# Redesigning an antibody Fv against a winged helix-turn-helix regulator

Our target is a bacterial winged helix-turn-helix transcriptional regulator, or possibly one domain of it: MLDRLFGNRTASRVLLYLRRYGEGYPSGIASTFGLGLRSVQLQLEKLEAEGIIASRMKGRTRVFSWNPSWPLLDELKGLLDRAFDYMDPEEIEKHYMQRTRPRRRGKPVDDQR

Our starting binder is an antibody Fv: VH: EVQLVQSGAEVKKPGASVKVSCKASGYDFTLLSIHWVRQAPGQGLEWMGRIYPSSGTTNYAQKFQGRVTMTRDTSISTAYMELSRLRSDDTAVYYCARGLFDYWGQGTLVTVSS VL: QSVLTQPPSVSEAPRQRVTISCSGSSSFSAKAPIHWYQQLPGKAPKLLIYYNNKRPAGVSDRFSGSKSGTSASLAISGLQSEDEADYYCAAYDSSLDTHVFGGGTKLTVL

A model of the two together, with the target as the first chain:
């Protein structure tokens, strides 16, 4: 459980989401976990201010992804990877097995390999 | 539905190497580690190591350090386990399993005989 | 090295209840969650119980797990012939970064 390490549950879930799906937009992340949109936006803005993630516009949607220049990124990704191995299988199934193929209108792609 | 499908049975001579594959489907292959576990005939389960497909980072059980190599190809969602300098007591069924061992491959029999 | 000890075999009549024990050293097993796997003849192991007492989706509530100190138990109620299998307990040893399996218990339903 990473919630206390990162200060709150929304922060840990945003990081795990980005590790699983590669990128995300605020409302997509919020709906995945049933979180408040403003809480998710706040965490994304904090992570961007620290340089951990970056955003770009994709049409009218602001999409966040990892900042490859952040110097501890590989270590953070390794921590998140290990955290998934200890996650309750029910949580994995519920939140982290969504397909990420392209949808319509520039929504994040559903990354089904 | 999550599946791990392994390569077919192999017969090897002592001193050779074997490479077993494990193809994942039904989930994002990079989400969870892939473990390798073997089972000699009539014996219990023995953990060999794991690989994190996202980074390629591996951790091996001490018994196999220096003989086992675990790799992956994320473009085809496939993990590999290679065991070198085979001896007769390496005869076993080799399984892959993901993460918390909630899904397992069907197993690959490797027989080492002269 | 860390060891999980199980009885080699247990047997019980249909519709009865059986328990399978799993015990380890105090330095390892007191803090490590125990997982249970069922291996039907000729098949791969299947996750039965995780984190001592949780059942994955699709596993009957006839299967239950518990842990007290360094000892864990798998209980199977309402025994059926289809329950004849090998049962393994397992835990992660964080000090050695190693997954440890018990020796396995063969269940016979008489």
């Amino acid at each position: 459980m990473l919630d206390r390490l990162f200060g709150n549950r929304t922060a840990s879930r945003v990081l795990l989401y980005l590790r699983r799906y590669g990128e995300g937009y605020p409302s997509g992340i919020a709906s995945t976990f049933g979180l408040g949109l403003r809480s998710v936006q706040l965490q994304l803005e904090k992570l961007e201010a620290e340089g951990i993630i970056a955003s770009r516009m994709k049409g009218r949607t602001r999409v966040f992804s990892w900042n490859p220049s952040w110097p501890l990124l590989d270590e953070l990704k390794g921590l998140l990877d290990r955290a998934f191995d200890y996650m309750d299988p029910e949580e994995i199934e519920k939140h982290y097995m969504q397909r990420t193929r392209p949808r319509r209108r520039g929504k994040p792609v559903d990354d089904q390999r | 539905e999550v599946q791990l499908v392994q390569s077919g049975a192999e017969v090897k001579k002592p001193g050779a190497s074997v490479k077993v594959s494990c193809k994942a489907s039904g989930y994002d292959f990079t989400l969870l580690s892939i473990h390798w576990v073997r089972q000699a005939p009539g014996q219990g389960l023995e953990w060999m190591g794991r690989i994190y497909p996202s980074s390629g980072t591996t951790n091996y059980a001490q018994k196999f350090q220096g003989r086992v190599t675990m790799t992956r190809d994320t473009s085809i969602s496939t993990a590999y386990m290679e065991l070198s300098r085979l001896r007769s007591d390496d005869t076993a069924v080799y399984y892959c399993a993901r993460g918390l061992f909630d899904y397992w491959g069907q197993g690959t029999l490797v027989t080492v005989s002269s | 090295q860390s060891v999980l000890t199980q009885p080699p075999s247990v047997s019980e009549a249909p519709r009865q209840r059986v328990t399978i024990s799993c015990s380890g050293s105090s330095s390892f097993s007191a803090k490590a969650p125990i997982h249970w796997y069922q291996q039907l003849p000729g098949k791969a192991p299947k996750l039965l119980i995780y984190y001592n007492n949780k059942r994955p989706a699709g596993v009957s509530d006839r299967f239950s797990g518990s842990k007290s100190g360094t000892s864990a138990s798998l209980a199977i109620s309402g025994l059926q012939s289809e329950d004849e299998a090998d049962y393994y307990c397992a835990a992660y040893d964080s000090s050695l970064d190693t997954h440890v399996f018990g020796g396995g218990t063969k269940l016979t339903v008489l």

HC and LC denote the heavy and light chains, each numbered sequentially. Nothing here is measured: the structures are computed, and each replacement's effect is inferred from a prediction of the interface.

The site centres on the target's helical stretch from Asp81 to Ile92, with Arg20 and Met97 alongside. HC Leu31 and Leu32 rest against target Phe84, HC Ser33 hydrogen-bonds to target Asp85, and HC Leu100 covers target Pro89. LC Lys54 and Asp97 form salt bridges with target Asp88 and Arg82, respectively.

We compare each trial with the best design so far, which we call the reference.

## Trial 1: HC R50G and Y52W

With R50G and Y52W in place, predicted binding is about the same as for the reference. In CDR-H2, glycine removes a positive charge near target Arg82. Tryptophan lies against target Asp81 and Arg82 and hydrogen-bonds to Asp85, all of which tyrosine only grazes. Both look helpful, yet the pair brings no gain and is set aside.

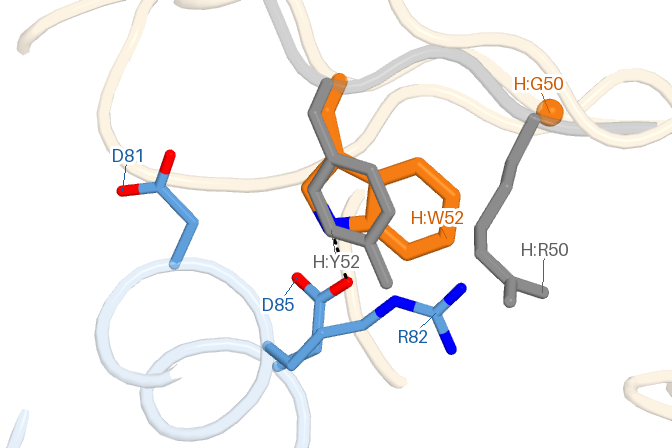
HC R50G and Y52W near target Asp81, Arg82 and Asp85, with old side chains gray, new ones orange and target residues blue. Here and below, any dashes link polar atoms that lie close in one sampled model; the text counts only contacts that most of the models share.

## Trial 2: HC T30L and S33A

Set against the reference, the T30L and S33A variant is predicted to bind less well. The model cannot place it reliably. In CDR-H1, HC Thr30 has no steady contact to lose, whereas alanine lacks the hydroxyl that HC Ser33 offers target Asp85. That loss is a plausible cause, though not isolated.

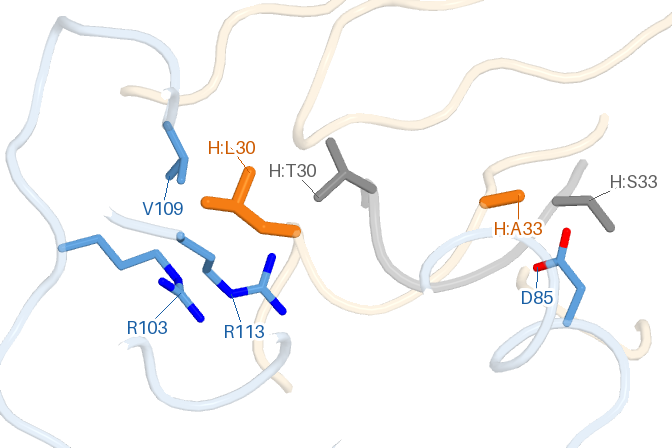
HC T30L and S33A with target Asp85, Arg103, Val109 and Arg113.

## Trial 3: HC G99L

With G99L, predicted binding weakens sharply. The CDR-H3 glycine just brushes target Asp85, and the leucine variant has no dependable pose. In this setting, a bulky side chain may crowd its neighbours or reshape the loop. Glycine stays.

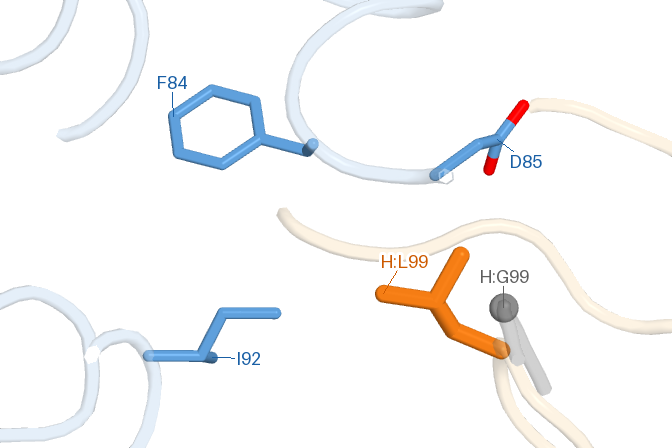
HC G99L with target Phe84, Asp85 and Ile92.

## Trial 4: HC S33T

The predicted outcome of S33T is no real change in binding. Threonine preserves both the backbone and side-chain hydrogen bonds to target Asp85, and HC Tyr52 gains one to target Arg82. Either small hydroxyl residue seems to serve, and we keep serine.

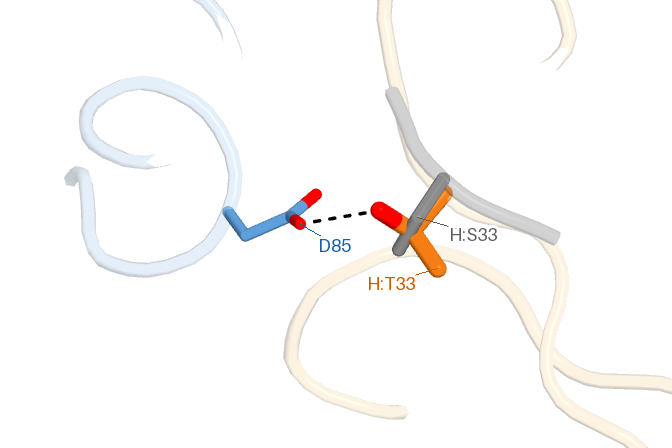
HC S33T beside target Asp85.

## Trial 5: HC T30A, L31V and G99I

With T30A, L31V and G99I in place, the binder is predicted to underperform the reference by a wide margin. Its pose is uncertain. Valine shortens a side chain that reaches target Arg20, Phe84 and Ile92, while isoleucine again adds bulk to CDR-H3. We cannot divide the blame.

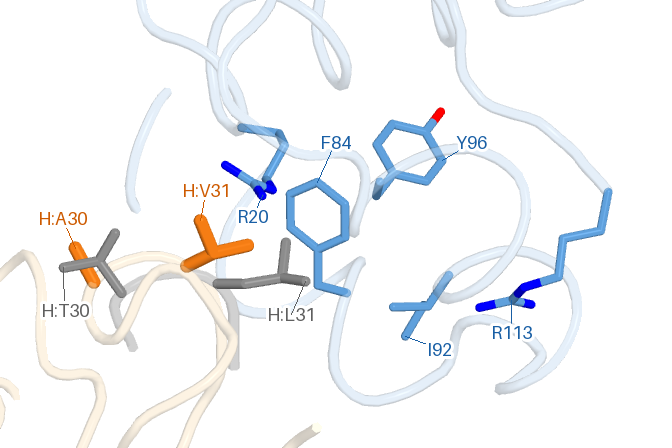
HC T30A and L31V with target Arg20, Phe84, Ile92, Tyr96 and Arg113.

## Trial 6: HC D28S

With D28S in place, predicted binding is stronger than for the reference. This CDR-H1 position still touches target Arg20 but gives up its salt bridge. The contacts do not explain the gain, though the bridge is evidently dispensable. This variant becomes the reference.

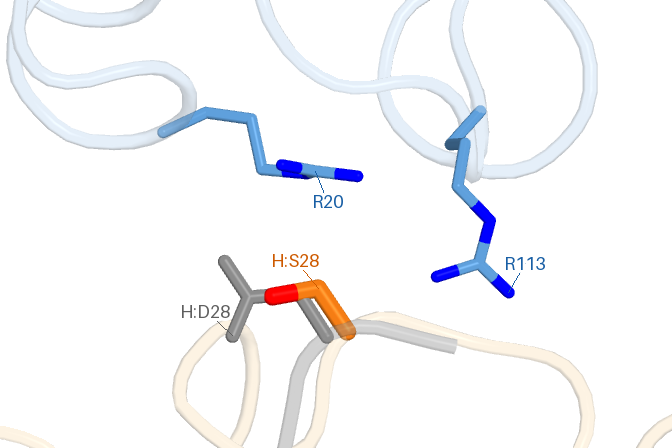
HC D28S with target Arg20 and Arg113.

## Trial 7: HC L31I, L32N and L100K

Against the reference, the L31I, L32N and L100K variant is far inferior in predicted binding. No trustworthy pose emerges. The edits alter two leucines on target Phe84 and put a charge where the third meets target Pro89. Disturbing so much nonpolar contact at once may be the problem.

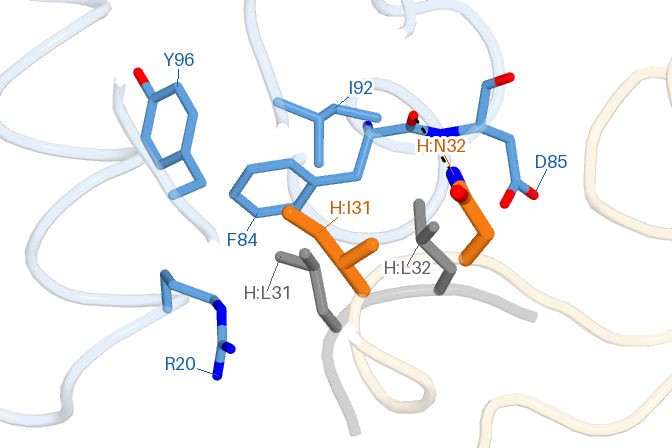
HC L31I and L32N with target Arg20, Phe84, Asp85, Ile92 and Tyr96.

## Trial 8: HC G26L, L32V and S33D

With G26L, L32V and S33D, predicted binding falls steeply. Again the placement is unreliable. Leucine adds bulk near target Met97, valine has less reach toward target Phe84, and aspartate replaces the hydroxyl facing target Asp85. Repulsion between the two acids is a reasonable suspect, but remains an inference.

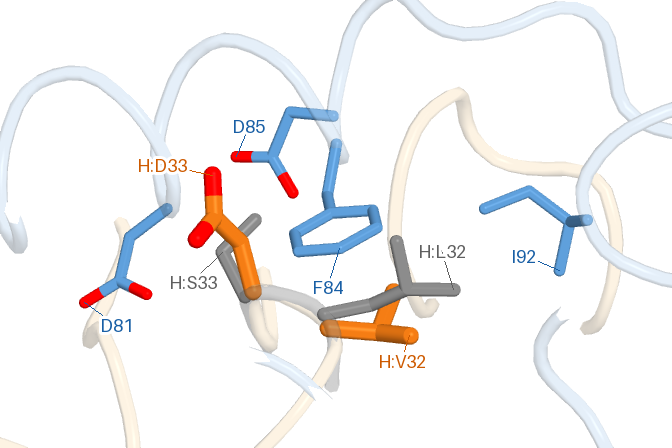
HC L32V and S33D, laid onto the earlier design's pose, with target Asp81, Phe84, Asp85 and Ile92.

## Trial 9: HC S28E, L32N and Y52H

The outcome of S28E, L32N and Y52H is a predicted gain in binding. HC Glu28 lies against target Arg20, as serine does. HC Asn32 trades nonpolar contact for hydrogen bonds to the target's Phe84 backbone and Asp85, a natural job for an amide. HC His52 stays against target Asp81 but lacks the bond that tyrosine makes to Asp85 in the reference.

Meanwhile, HC Leu31 loses touch with target Arg20 and Ile92, and HC Ser54 loses its bond to target Asp81. No single edit earns the credit, but L32N, also present in trial 7, can clearly be accommodated. All three carry forward.

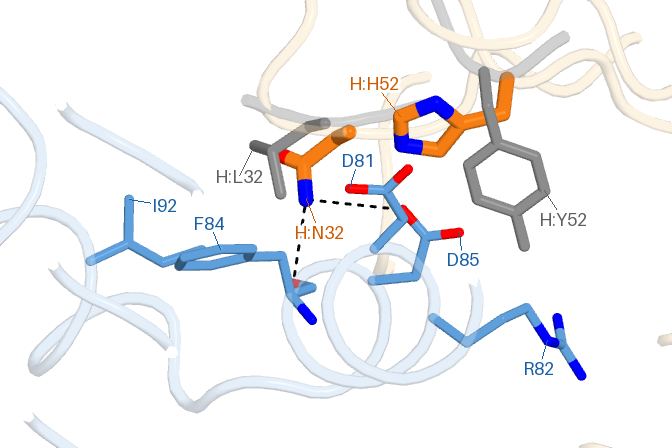
HC L32N and Y52H with target Asp81, Arg82, Phe84, Asp85 and Ile92.

## Trial 10: HC L31I and H52Y

With L31I and H52Y in place, the binder falls far behind the reference in predicted binding. Yet isoleucine adds target Arg20 and Tyr96 to its Phe84 contact, tyrosine hydrogen-bonds to target Arg82, and HC Ser54 regains target Asp81. These contacts do not account for the loss, a reminder that more contacts need not mean a better design.

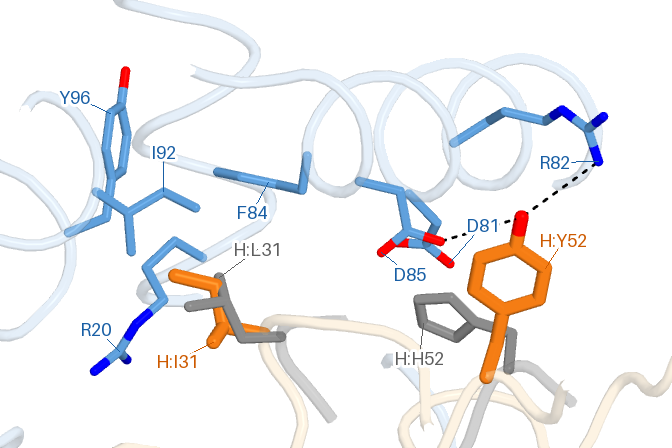
HC L31I and H52Y with target residues including Arg20, Asp81, Arg82, Phe84 and Tyr96.

## Trial 11: HC D102L

With D102L in place, binding is predicted to be stronger than for the reference. In CDR-H3, leucine touches target Pro89 more lightly than aspartate does, and neighbouring HC Tyr103 gains a hydrogen bond to target Glu93. Removing a negative charge near this acidic stretch may matter more than direct packing. We adopt the replacement.

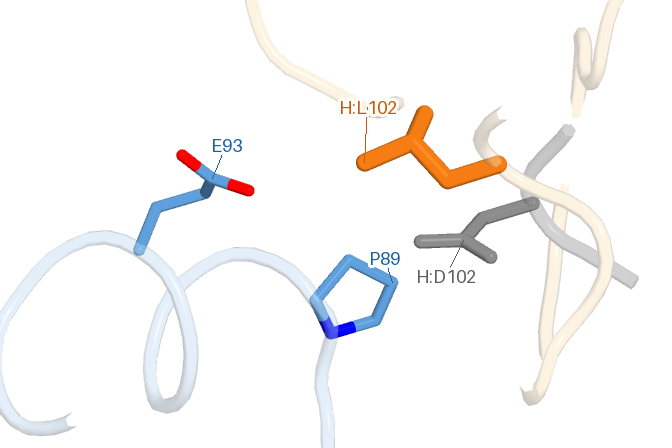
HC D102L with target Pro89 and Glu93.

## Trial 12: HC R98W

Set against the reference, the R98W variant is inferior in predicted binding. Tryptophan settles against target Ile92 and Met97, which the CDR-H3 arginine only skims, but HC Asn32 loses its bond to target Asp85. The ring may disturb nearby loops, or the positive charge may be missed. Arginine stays.

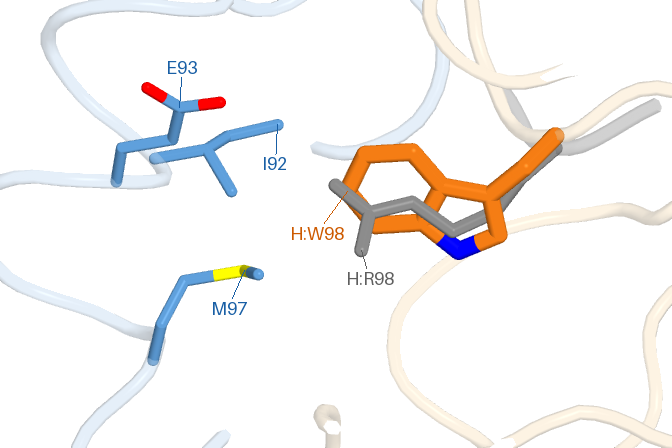
HC R98W with target Ile92, Glu93 and Met97.

## Trial 13: LC P33E and T98V

With P33E and T98V, predicted binding holds steady. These positions, in CDR-L1 and CDR-L3, make no lasting target contact before or after, which probably explains the indifference. Neither replacement is kept.

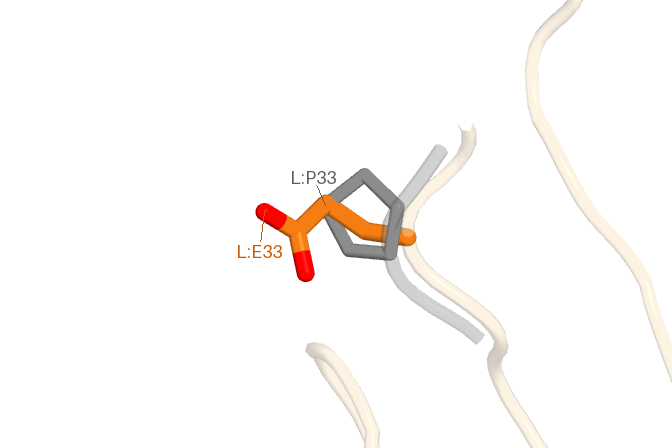
LC P33E, with no target residue close enough to be drawn.

## Trial 14: LC R55E

The predicted outcome of R55E is essentially unchanged binding. The CDR-L2 arginine has only a glancing contact with target Glu90, and glutamate has no steady one. The position seems too peripheral for a charge reversal to matter, so the reference stands.

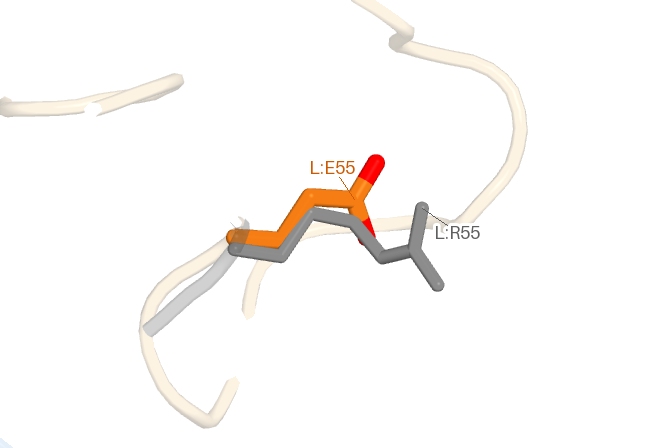
LC R55E, with no target residue close enough to be drawn.

## Trial 15: HC G99L and LC H99E

With HC G99L and LC H99E in place, the binder is predicted to outperform the reference. HC Leu99 nestles against target Pro89 and Ile92. In CDR-L3, LC Glu99 hydrogen-bonds to target Tyr86, which histidine scarcely reaches. HC Leu31 recovers target Ile92 and HC Leu100 adds target Tyr86, although HC Asn32 loses its bond to target Asp85.

Recall that G99L alone causes a large predicted loss in trial 3. The earlier replacements, or the new LC glutamate, may let the leucine fit, but we cannot tell which. Both edits are kept.

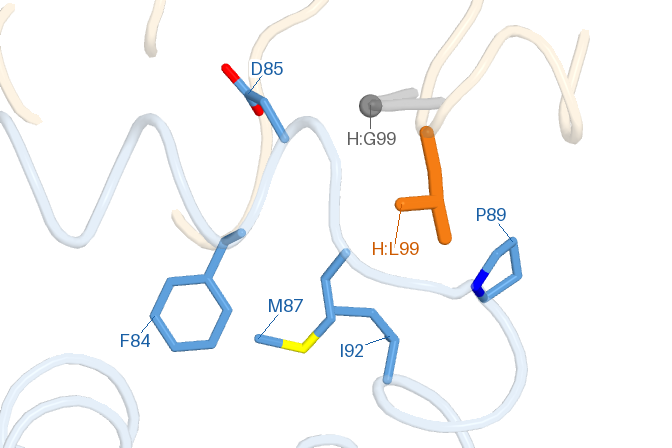
HC G99L with target Phe84, Asp85, Met87, Pro89 and Ile92.

## The resulting design

The best design overall carries HC D28E, L32N, Y52H, G99L and D102L, plus LC H99E. Its interface is confidently modelled, and its predicted binding is far better than at the start.

Its sequence is: VH: EVQLVQSGAEVKKPGASVKVSCKASGYEFTLNSIHWVRQAPGQGLEWMGRIHPSSGTTNYAQKFQGRVTMTRDTSISTAYMELSRLRSDDTAVYYCARLLFLYWGQGTLVTVSS VL: QSVLTQPPSVSEAPRQRVTISCSGSSSFSAKAPIHWYQQLPGKAPKLLIYYNNKRPAGVSDRFSGSKSGTSASLAISGLQSEDEADYYCAAYDSSLDTEVFGGGTKLTVL

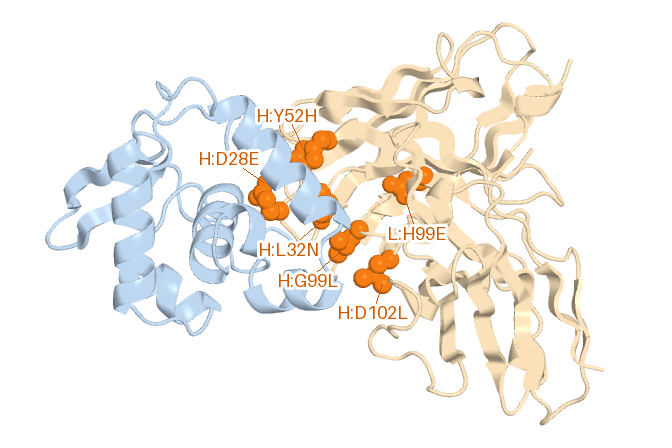
The whole final complex, with the target pale blue, the binder pale orange and side chains that differ from the start as orange spheres.

## What this target wants

The predictions favor nonpolar side chains over target Phe84, Pro89 and Ile92, supplied by HC Leu31, Leu99, Leu100 and Leu102. HC Leu99 is favored only alongside the other replacements.

Around that patch, they favor polar partners: serine or threonine at HC 33 for target Asp85, HC Asn32 for the target's Phe84 backbone, and LC Glu99 for target Tyr86. HC His52 lies against target Asp81. LC Tyr50 and Lys54 engage target Asp88, and LC Tyr92 and Asp97 engage target Arg82, from start to finish, though none of these four is varied.

They argue against aspartate at HC 102 and tryptophan at HC 98. With less certainty, since these edits come in groups, they also discourage replacing HC Leu31 with valine or isoleucine, removing the hydroxyl at HC 33, or putting lysine at HC 100.